# Tuning a nanobody against ribosomal protein uL22

One asparagine, on a helix of large ribosomal subunit protein uL22, meets all three binding loops (CDRs) of our starting nanobody. Beside that helix runs a strand whose backbone is available for hydrogen bonding. Every structure and binding effect described here is computed rather than measured.

Target sequence: MPPVRALAKSLSASQKRLKPILDLVRGRRVDDALVQLSLLPSPWAKTVAKVVASAAANAENNMLMNRDNLRIIHISADNAKSLKRFRPRARGRIGKIIKRSSHVMVVVDEDEDRS

Starting binder: QVQLQESGGGLVQAGGSLRLSCAASGNISSIQQSGWYRQAPGKERELVASITGAGGTSYADSVKGRFTISRDNAKNTVYLQMNSLKPEDTAVYYCAASPTIVFDPNLRFDLDPDYWGQGTQVTVSS

This is the structural model for those sequences.
């Protein structure tokens, strides 16, 4: 079965601020990663946990993978500017709010060693 | 490839209900998320509801509480139940599907879906 991907678009955090959170969970089992993320005080750790949980739910319930064997095989943050550039300035709205944003991609798959 | 076919559109009075269906065929095991879009004349297409393979749903504010997206895995079909319809809901409705989950509980961003249906017209009269 193919790996399951989930993408969170335009999180209000820079890649630098996300990196410690993502590094904490890269390569870990999903259940272990969710516990670790729950211990972090950062609001972005909550968002990352929800993205991981979404991928894991599809892997378990849609692709019928074994939850106990799920691992985060890829997790990264990219600059939101890597998507199509459109930042139209609406008078008095977007131009006043300077938000650095990132896209977070999570990929989960089963651990081959157990099956 | 995935093929999507909408049905269930038509003419209905304001306050009425319609149920749209989107039947999927082809490589359907690759679909991780589906959505319903709509496009009114002269307006841009907008995402109104999404559902993941695990059943997680999200809705645009304009339809929240009135529209319900659901999925029947046995029939490979996604539904949009539209209640309390308003003239403003008049549009061509499109089904879309993606192999990637876009986590967006407030439905702020497009899904960038890989597959589209041809659309079904919904007209709500006063």
């Amino acid at each position: 079965m193919p790996p399951v991907r989930a993408l969170a678009k335009s999180l209000s955090a820079s890649q630098k601020r996300l990196k410690p959170i993502l590094d904490l969970v890269r390569g870990r089992r999903v259940d272990d990663a969710l516990v670790q993320l729950s211990l972090l005080p950062s609001p972005w750790a909550k968002t990352v946990a929800k993205v991981v949980a979404s991928a894991a739910a599809n892997a378990e319930n849609n692709m019928l993978m074994n939850r106990d064997n799920l691992r985060i095989i890829h997790i990264s943050a990219d600059n939101a500017k890597s998507l199509k550039r459109f930042r139209p300035r609406a008078r008095g709205r977007i131009g006043k709010i300077i938000k650095r944003s990132s896209h977070v991609m999570v990929v989960v798959d089963e651990d081959e060693d157990r099956s | 490839q995935v093929q999507l076919q909408e049905s269930g559109g038509g003419l209905v009075q304001a306050g009425g209900s319609l149920r749209l269906s989107c039947a999927a065929s082809g490589n359907i095991s690759s679909i991780q998320q589906s959505g319903w879009y709509r496009q009114a004349p002269g307006k841009e297409r907008e995402l109104v509801a999404s559902i993941t393979g695990a059943g997680g749903t999200s809705y645009a504010d304009s339809v929240k509480g009135r529209f319900t997206i659901s999925r029947d895995n046995a029939k490979n079909t996604v539904y949009l139940q539209m209640n309390s319809l308003k003239p403003e809901d008049t549009a061509v409705y499109y089904c879309a599907a993606s192999p990637t989950i876009v986590f967006d509980p407030n439905l702020r961003f497009d899904l960038d879906p890989d597959y589209w249906g041809q659309g079904t017209q919904v007209t709500v009269s006063s």

Residues are numbered sequentially along each chain, not by an antibody scheme. The asparagine is target N58, touched by binder Q32 in CDR1, A54 in CDR2 and I101 in CDR3. Binder I101 and F103 also pair with the backbone of the target strand. Each variant is made from the best design so far, the reference, and compared with it.

Variant 1. Binder L107, in CDR3, has no steady contact with the target. What does L107M do to the strength of the complex? Prediction: it weakens it. The methionine finds no lasting partner either, while binder F103 gains packing on target A8 and a backbone hydrogen bond with target K9. These contacts do not explain the loss, and the starting design remains the reference.

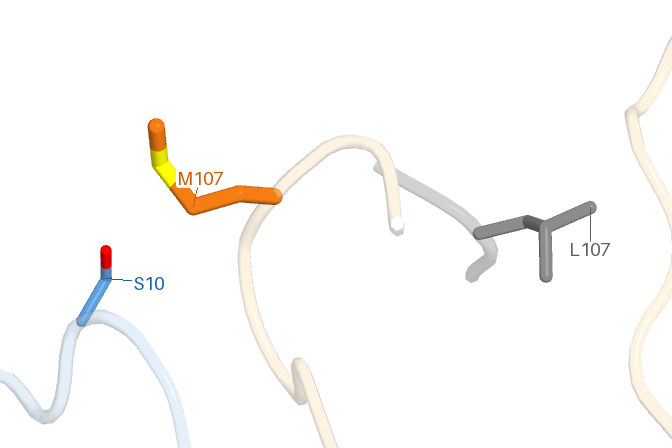
L107M near target S10, with the old binder laid onto the new pose, the old side chain gray, the new one orange and the target blue. Dashes in these pictures mark polar contacts in a single prediction; the discussion ignores those that don't recur across predictions.

Variant 2. Neighboring R108 in CDR3 also lacks a stable target contact. Does the binder bind better with R108D? Prediction: yes, better, and this becomes the reference. The aspartate makes no steady contact, but the pose shifts. Binder F109 and D110 release the target strand, T100 gains target A6, and F103 gains target A8 and a backbone bond with K9. Reversing the charge may suit this lysine- and arginine-bearing surface.

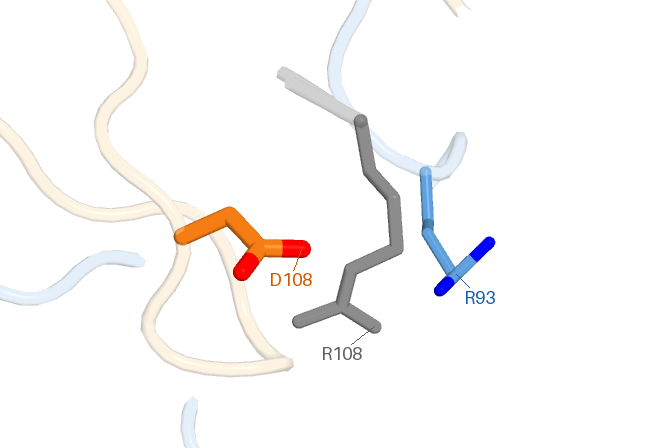
R108D and target R93, with the old binder laid onto the new pose.

Variant 3. Binder F103, in CDR3, pairs with the backbone of target L7 and K9 and rests against A8, K50, V51 and S54. Is F103D worth pursuing for binding? Prediction: no, it binds far worse. The variant cannot be placed reliably on the target, so its contacts are unknown. A short, charged side chain is probably costly to bury in the largely nonpolar patch between strand and helix.

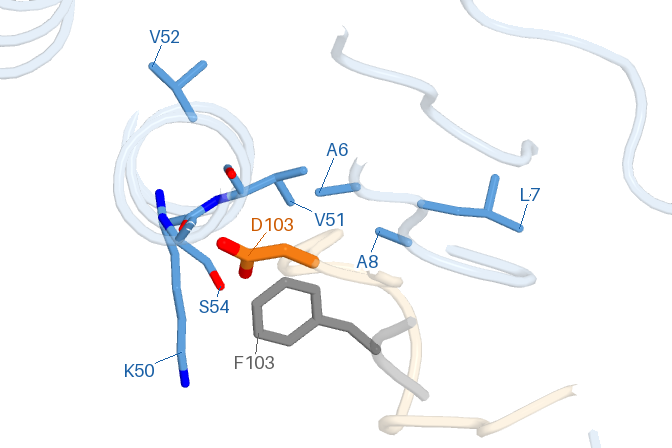
F103D laid onto the earlier design's pose, among target residues including A8, K50, V51 and S54.

Variant 4. In the shifted pose, binder L107 lies against target T47 and K50, with a backbone hydrogen bond to K50. What does L107D do to the strength of the complex? Prediction: it weakens it. Aspartate keeps none of those contacts, and binder P105 loses target S10. Even with a lysine nearby, this position seems to prefer nonpolar packing to a negative charge.

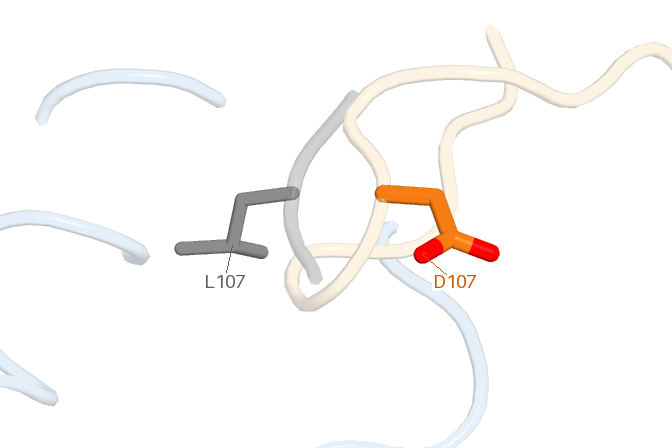
L107D, with the old binder laid onto the new pose and no target residue close enough to draw.

Variant 5. In CDR1, binder S29 grazes target P2 and M63, and binder I31 makes a backbone hydrogen bond to target N62. P113 in CDR3 has no steady partner. Does the binder bind better with S29L, I31F and P113K together? Prediction: no, far worse. Both new CDR1 residues make backbone bonds to target N62, while binder P105 loses target S10. The larger side chains add no packing, but the contacts neither explain so large a drop nor single out one mutation.

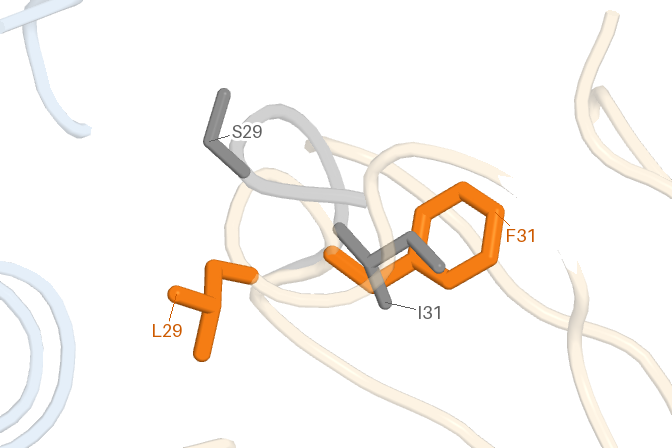
S29L and I31F, with no target residue near enough to show.

Variant 6. Binder L111 sits in CDR3 without a lasting target contact. Is L111V worth pursuing for binding? Prediction: no, it binds far worse. Valine makes no such contact either, so the interface offers no explanation. One possibility is that leucine supports the loop's shape in a way the shorter, beta-branched valine cannot.

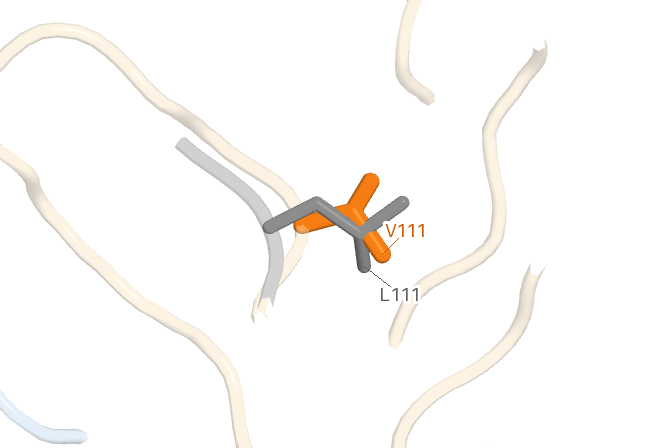
L111V, with no target residue within drawing range.

Variant 7. Binder Q32, in CDR1, touches target V4 and hydrogen-bonds to target N58 and N62. What does Q32R do to the strength of the complex? Prediction: it weakens it greatly. No dependable binding pose emerges. Glutamine's amide can both donate and accept hydrogen bonds, which suits a pair of asparagines. Arginine's longer side chain only donates, and probably cannot fit the same network.

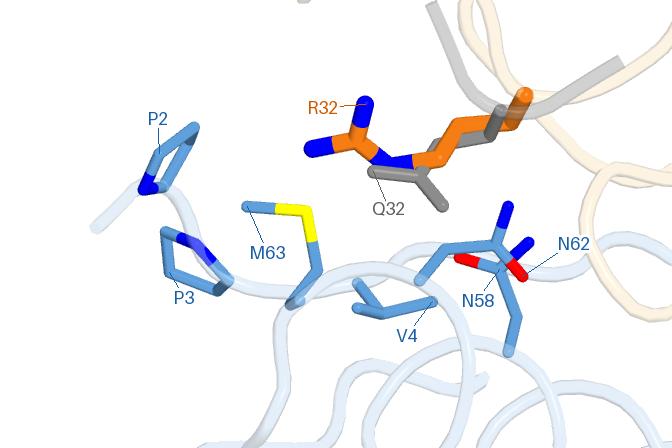
Q32R with target residues including V4, N58, N62 and M63.

Variant 8. Binder P105, in CDR3, rests on target S10. Does the binder bind better with P105E? Prediction: yes, better, and the mutation joins R108D in the reference. Glutamate keeps that contact and adds a backbone-to-backbone hydrogen bond with target K9. Proline lacks a backbone NH and restricts the chain, so the gain may owe as much to removing proline as to adding charge.

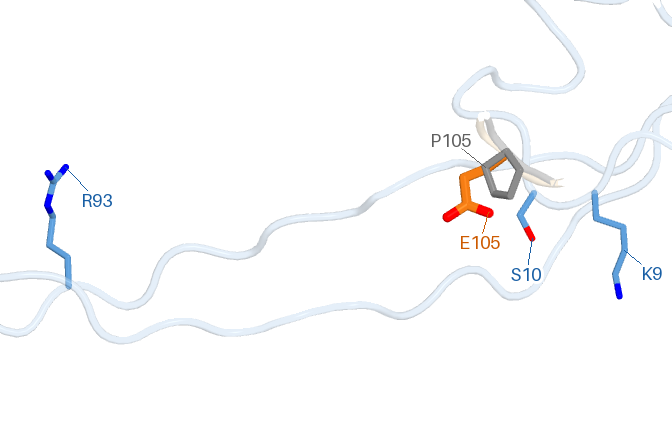
P105E with target K9, S10 and R93.

Variant 9. Binder L107 still leans on target T47 and K50. Is L107M worth pursuing in this new setting? Prediction: not for binding, which is about unchanged. Methionine preserves leucine's contacts and also reaches target L11, but the reference keeps leucine. The same mutation is unfavorable in variant 1, which suggests that its effect depends on the pose and the surrounding loop.

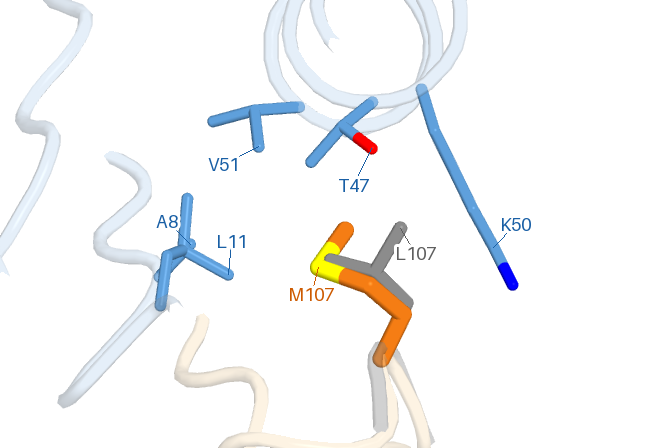
L107M with target A8, L11, T47, K50 and V51.

Variant 10. In CDR2, binder T52 brushes target N58, and binder G53 makes a backbone bond to it. Binder F103 sits between the target's strand and helix. What do T52Y, G53S and F103L do to the strength of the complex? Prediction: they weaken it greatly. Tyrosine meets target S54 and N58, serine adds target N62, and leucine loses target S54. Binder A54 also stops packing against target N58. Crowding around that asparagine is plausible, though this variant alone cannot separate the three mutations.

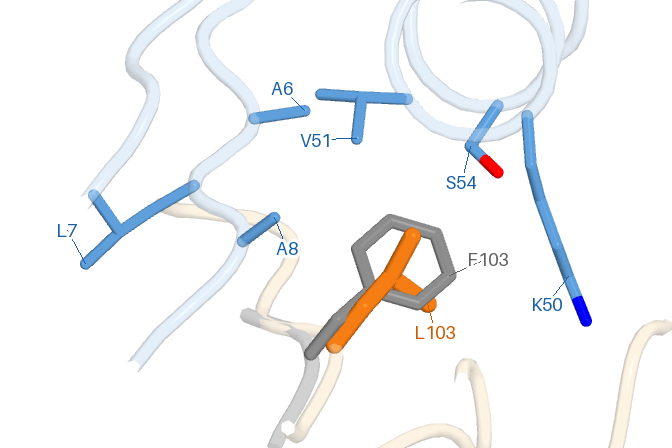
F103L, one of the three mutations, with target A6, L7, A8, K50, V51 and S54.

Variant 11. Binder I101, in CDR3, pairs with the backbone of target R5 and L7 and contacts A6 and N58. Does the binder bind better with I101L? Prediction: no, far worse. Leucine keeps these contacts and adds target S54. However, binder Q32 and T100 lose hydrogen bonds to target N62 and R5 respectively, and binder F103 loses target K50. Simply moving the side chain's branch point appears to unsettle its neighbors.

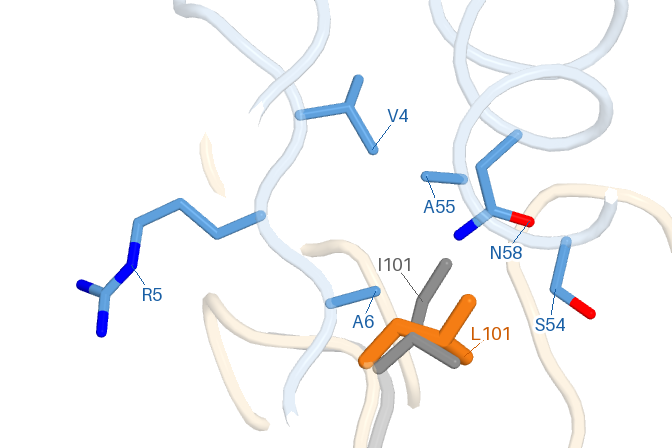
I101L with target V4, R5, A6, S54, A55 and N58.

Variant 12. Binder D104, in CDR3, only skims target K9. Is D104N worth pursuing? Prediction: not for binding, which stays about the same. Asparagine touches the lysine just as lightly, suggesting that the negative charge contributes little here. The reference keeps aspartate.

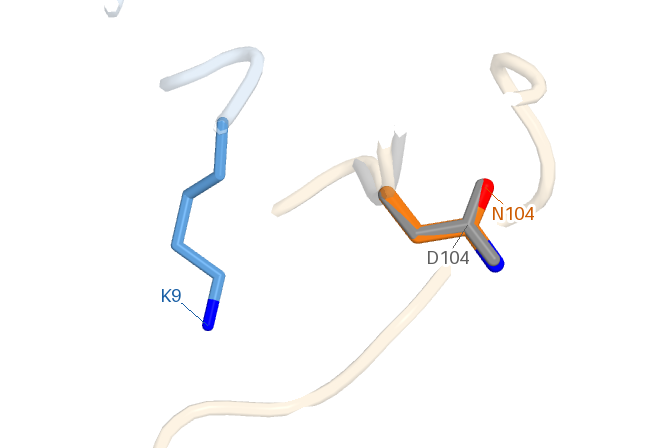
D104N beside target K9.

Variant 13. Binder F103 contacts target A8, K50, V51 and S54. What does F103L alone do to the strength of the complex? Prediction: nothing notable, so phenylalanine stays. Leucine keeps the backbone pairing and target A8 and K50, but gives up V51 and S54, the latter now touched by binder I101. Unlike aspartate, a smaller hydrophobic residue seems sufficient. This points to the CDR2 mutations as the likely trouble in variant 10.

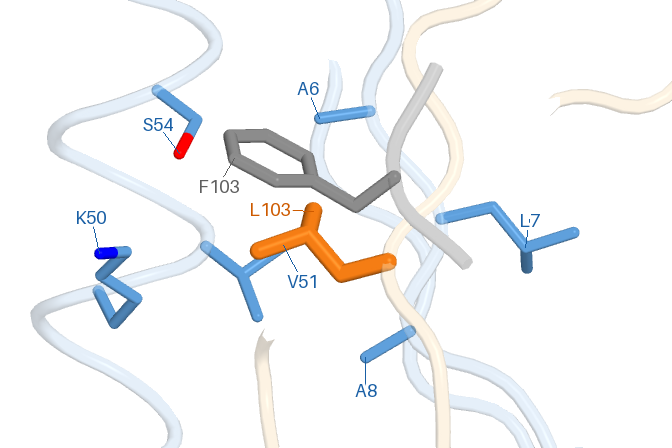
F103L alone, with target residues including A8, K50, V51 and S54.

Variant 14. In CDR3, binder V102 touches target K9, binder L107 touches target T47 and K50, and binder D110 has no steady partner. Does the binder bind better with V102T, L107M and D110V? Prediction: yes, better, and all three enter the reference. Threonine keeps target K9, methionine adds target A8, and valine makes no lasting contact. Since L107M alone is neutral in variant 9, the gain probably needs at least one of the others, but no single mutation can be credited.

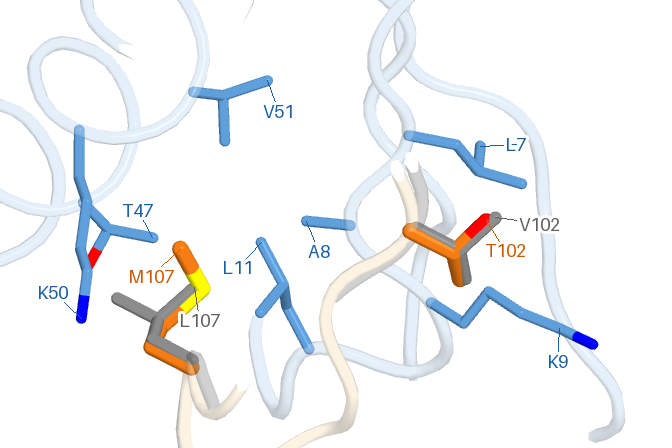
L107M and V102T with target residues including A8, K9, T47 and K50.

Variant 15. Binder D112, in CDR3, forms a salt bridge with target K9. Is D112T worth pursuing? Prediction: not for binding, which is essentially unchanged. Threonine loses the bridge and gains nothing in its place. Salt bridges often contribute little when water competes for both charges, which may be the case here. The reference keeps aspartate.

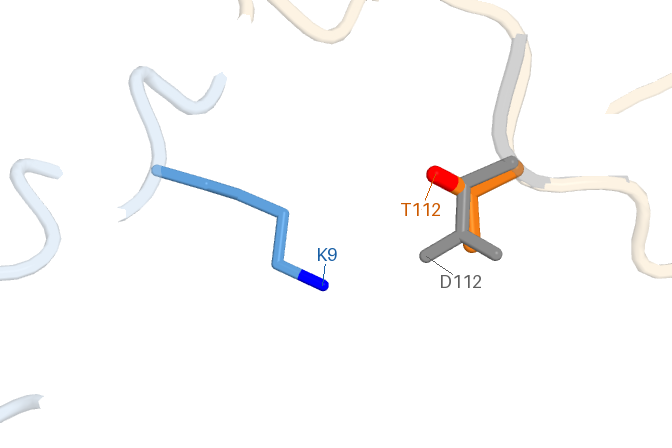
D112T beside target K9.

Variant 16. The same bridge links binder D112 to target K9. What does the much bulkier D112W do to the strength of the complex? Prediction: nothing notable, and it is not carried forward. Tryptophan lies against the lysine instead of pairing with its charge. With acidic, small polar and aromatic residues faring alike, this position looks permissive.

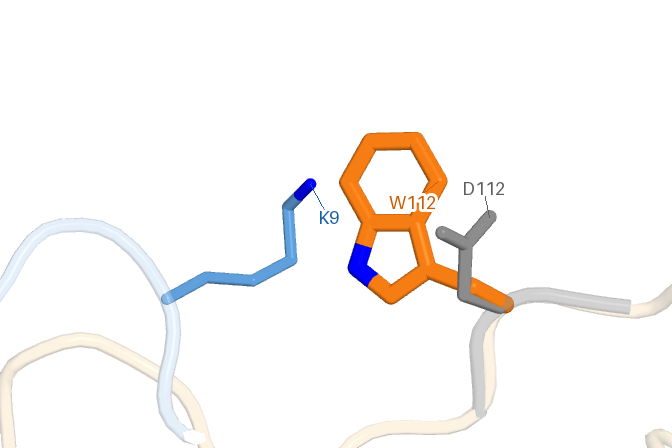
D112W beside target K9.

Variant 17. In CDR3, binder T100 hydrogen-bonds to target R5 and contacts R5 and A6. Binder D104 grazes target K9 and L11, while binder M107 rests on target A8, T47 and K50. Does the binder bind better with T100E, D104W and M107Y? Prediction: no, far worse. Glutamate touches target R5 and L7 but loses the hydrogen bond. Tryptophan contacts target K9 and S10 as binder E105 loses S10, and tyrosine retains only the backbone bond to target K50. Any of these losses could contribute.

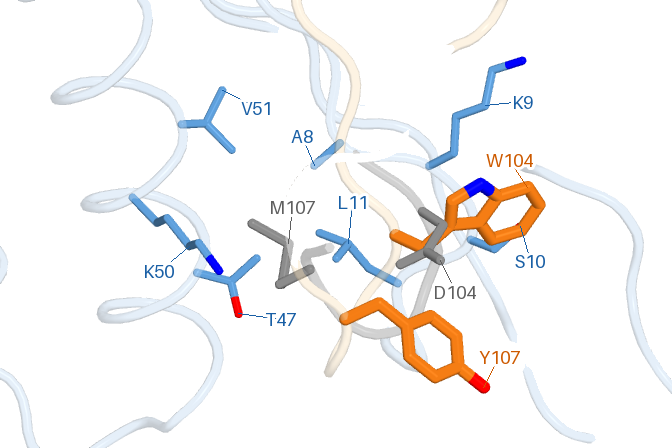
M107Y and D104W with target residues including A8, K9, S10, T47 and K50.

Variant 18. In the current reference, binder D104 lightly touches target K9 and L11. Is D104N worth pursuing here? Prediction: not for binding, which again holds about level. Asparagine only brushes target K9, supporting the inference that this charge matters little. Aspartate stays.

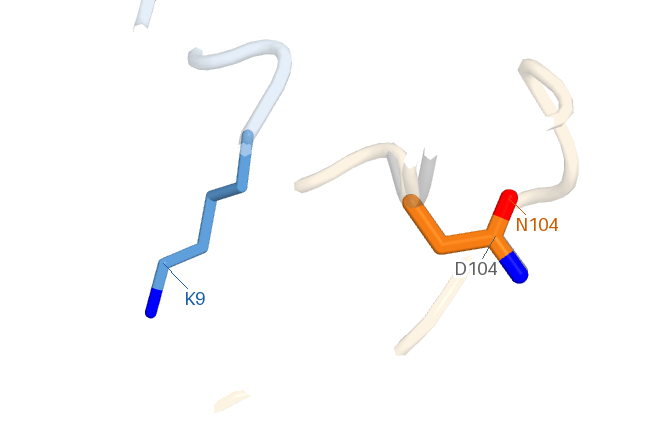
D104N in this later variant, beside target K9.

The best design overall is variant 14, which carries V102T, P105E, L107M, R108D and D110V, all in CDR3. It is predicted to bind far better than the start, with a confidently modelled interface.

Final binder: QVQLQESGGGLVQAGGSLRLSCAASGNISSIQQSGWYRQAPGKERELVASITGAGGTSYADSVKGRFTISRDNAKNTVYLQMNSLKPEDTAVYYCAASPTITFDENMDFVLDPDYWGQGTQVTVSS

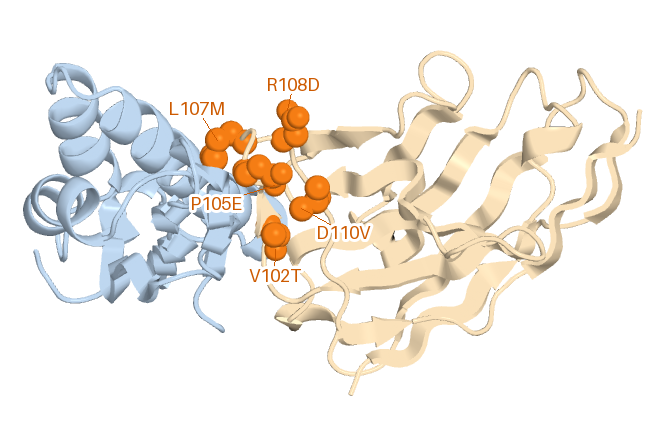
The whole final complex, with the target pale blue, the binder pale orange and the side chains that differ from the start as orange spheres.

What does uL22 want from a binder? The predictions favor a CDR3 that pairs with the backbone of target R5, L7 and K9 through binder positions 101, 103 and 105. They prefer isoleucine to leucine at 101, a hydrophobic residue such as phenylalanine or leucine at 103, and glutamate to proline at 105. In the shifted pose, leucine or methionine at binder 107 covers target T47 and K50, and aspartate is favored over arginine at binder 108. Around target N58 and N62, the predictions favor keeping binder Q32 and the small CDR2 residues.

The changes to avoid, on these predictions, are aspartate at binder 103 or 107, arginine at 32 and probably extra bulk at 52 and 53. Binder L111 is also best kept, despite having no steady target contact. There is more freedom at binder 104, which accepts asparagine, and at 112, where the salt bridge appears dispensable.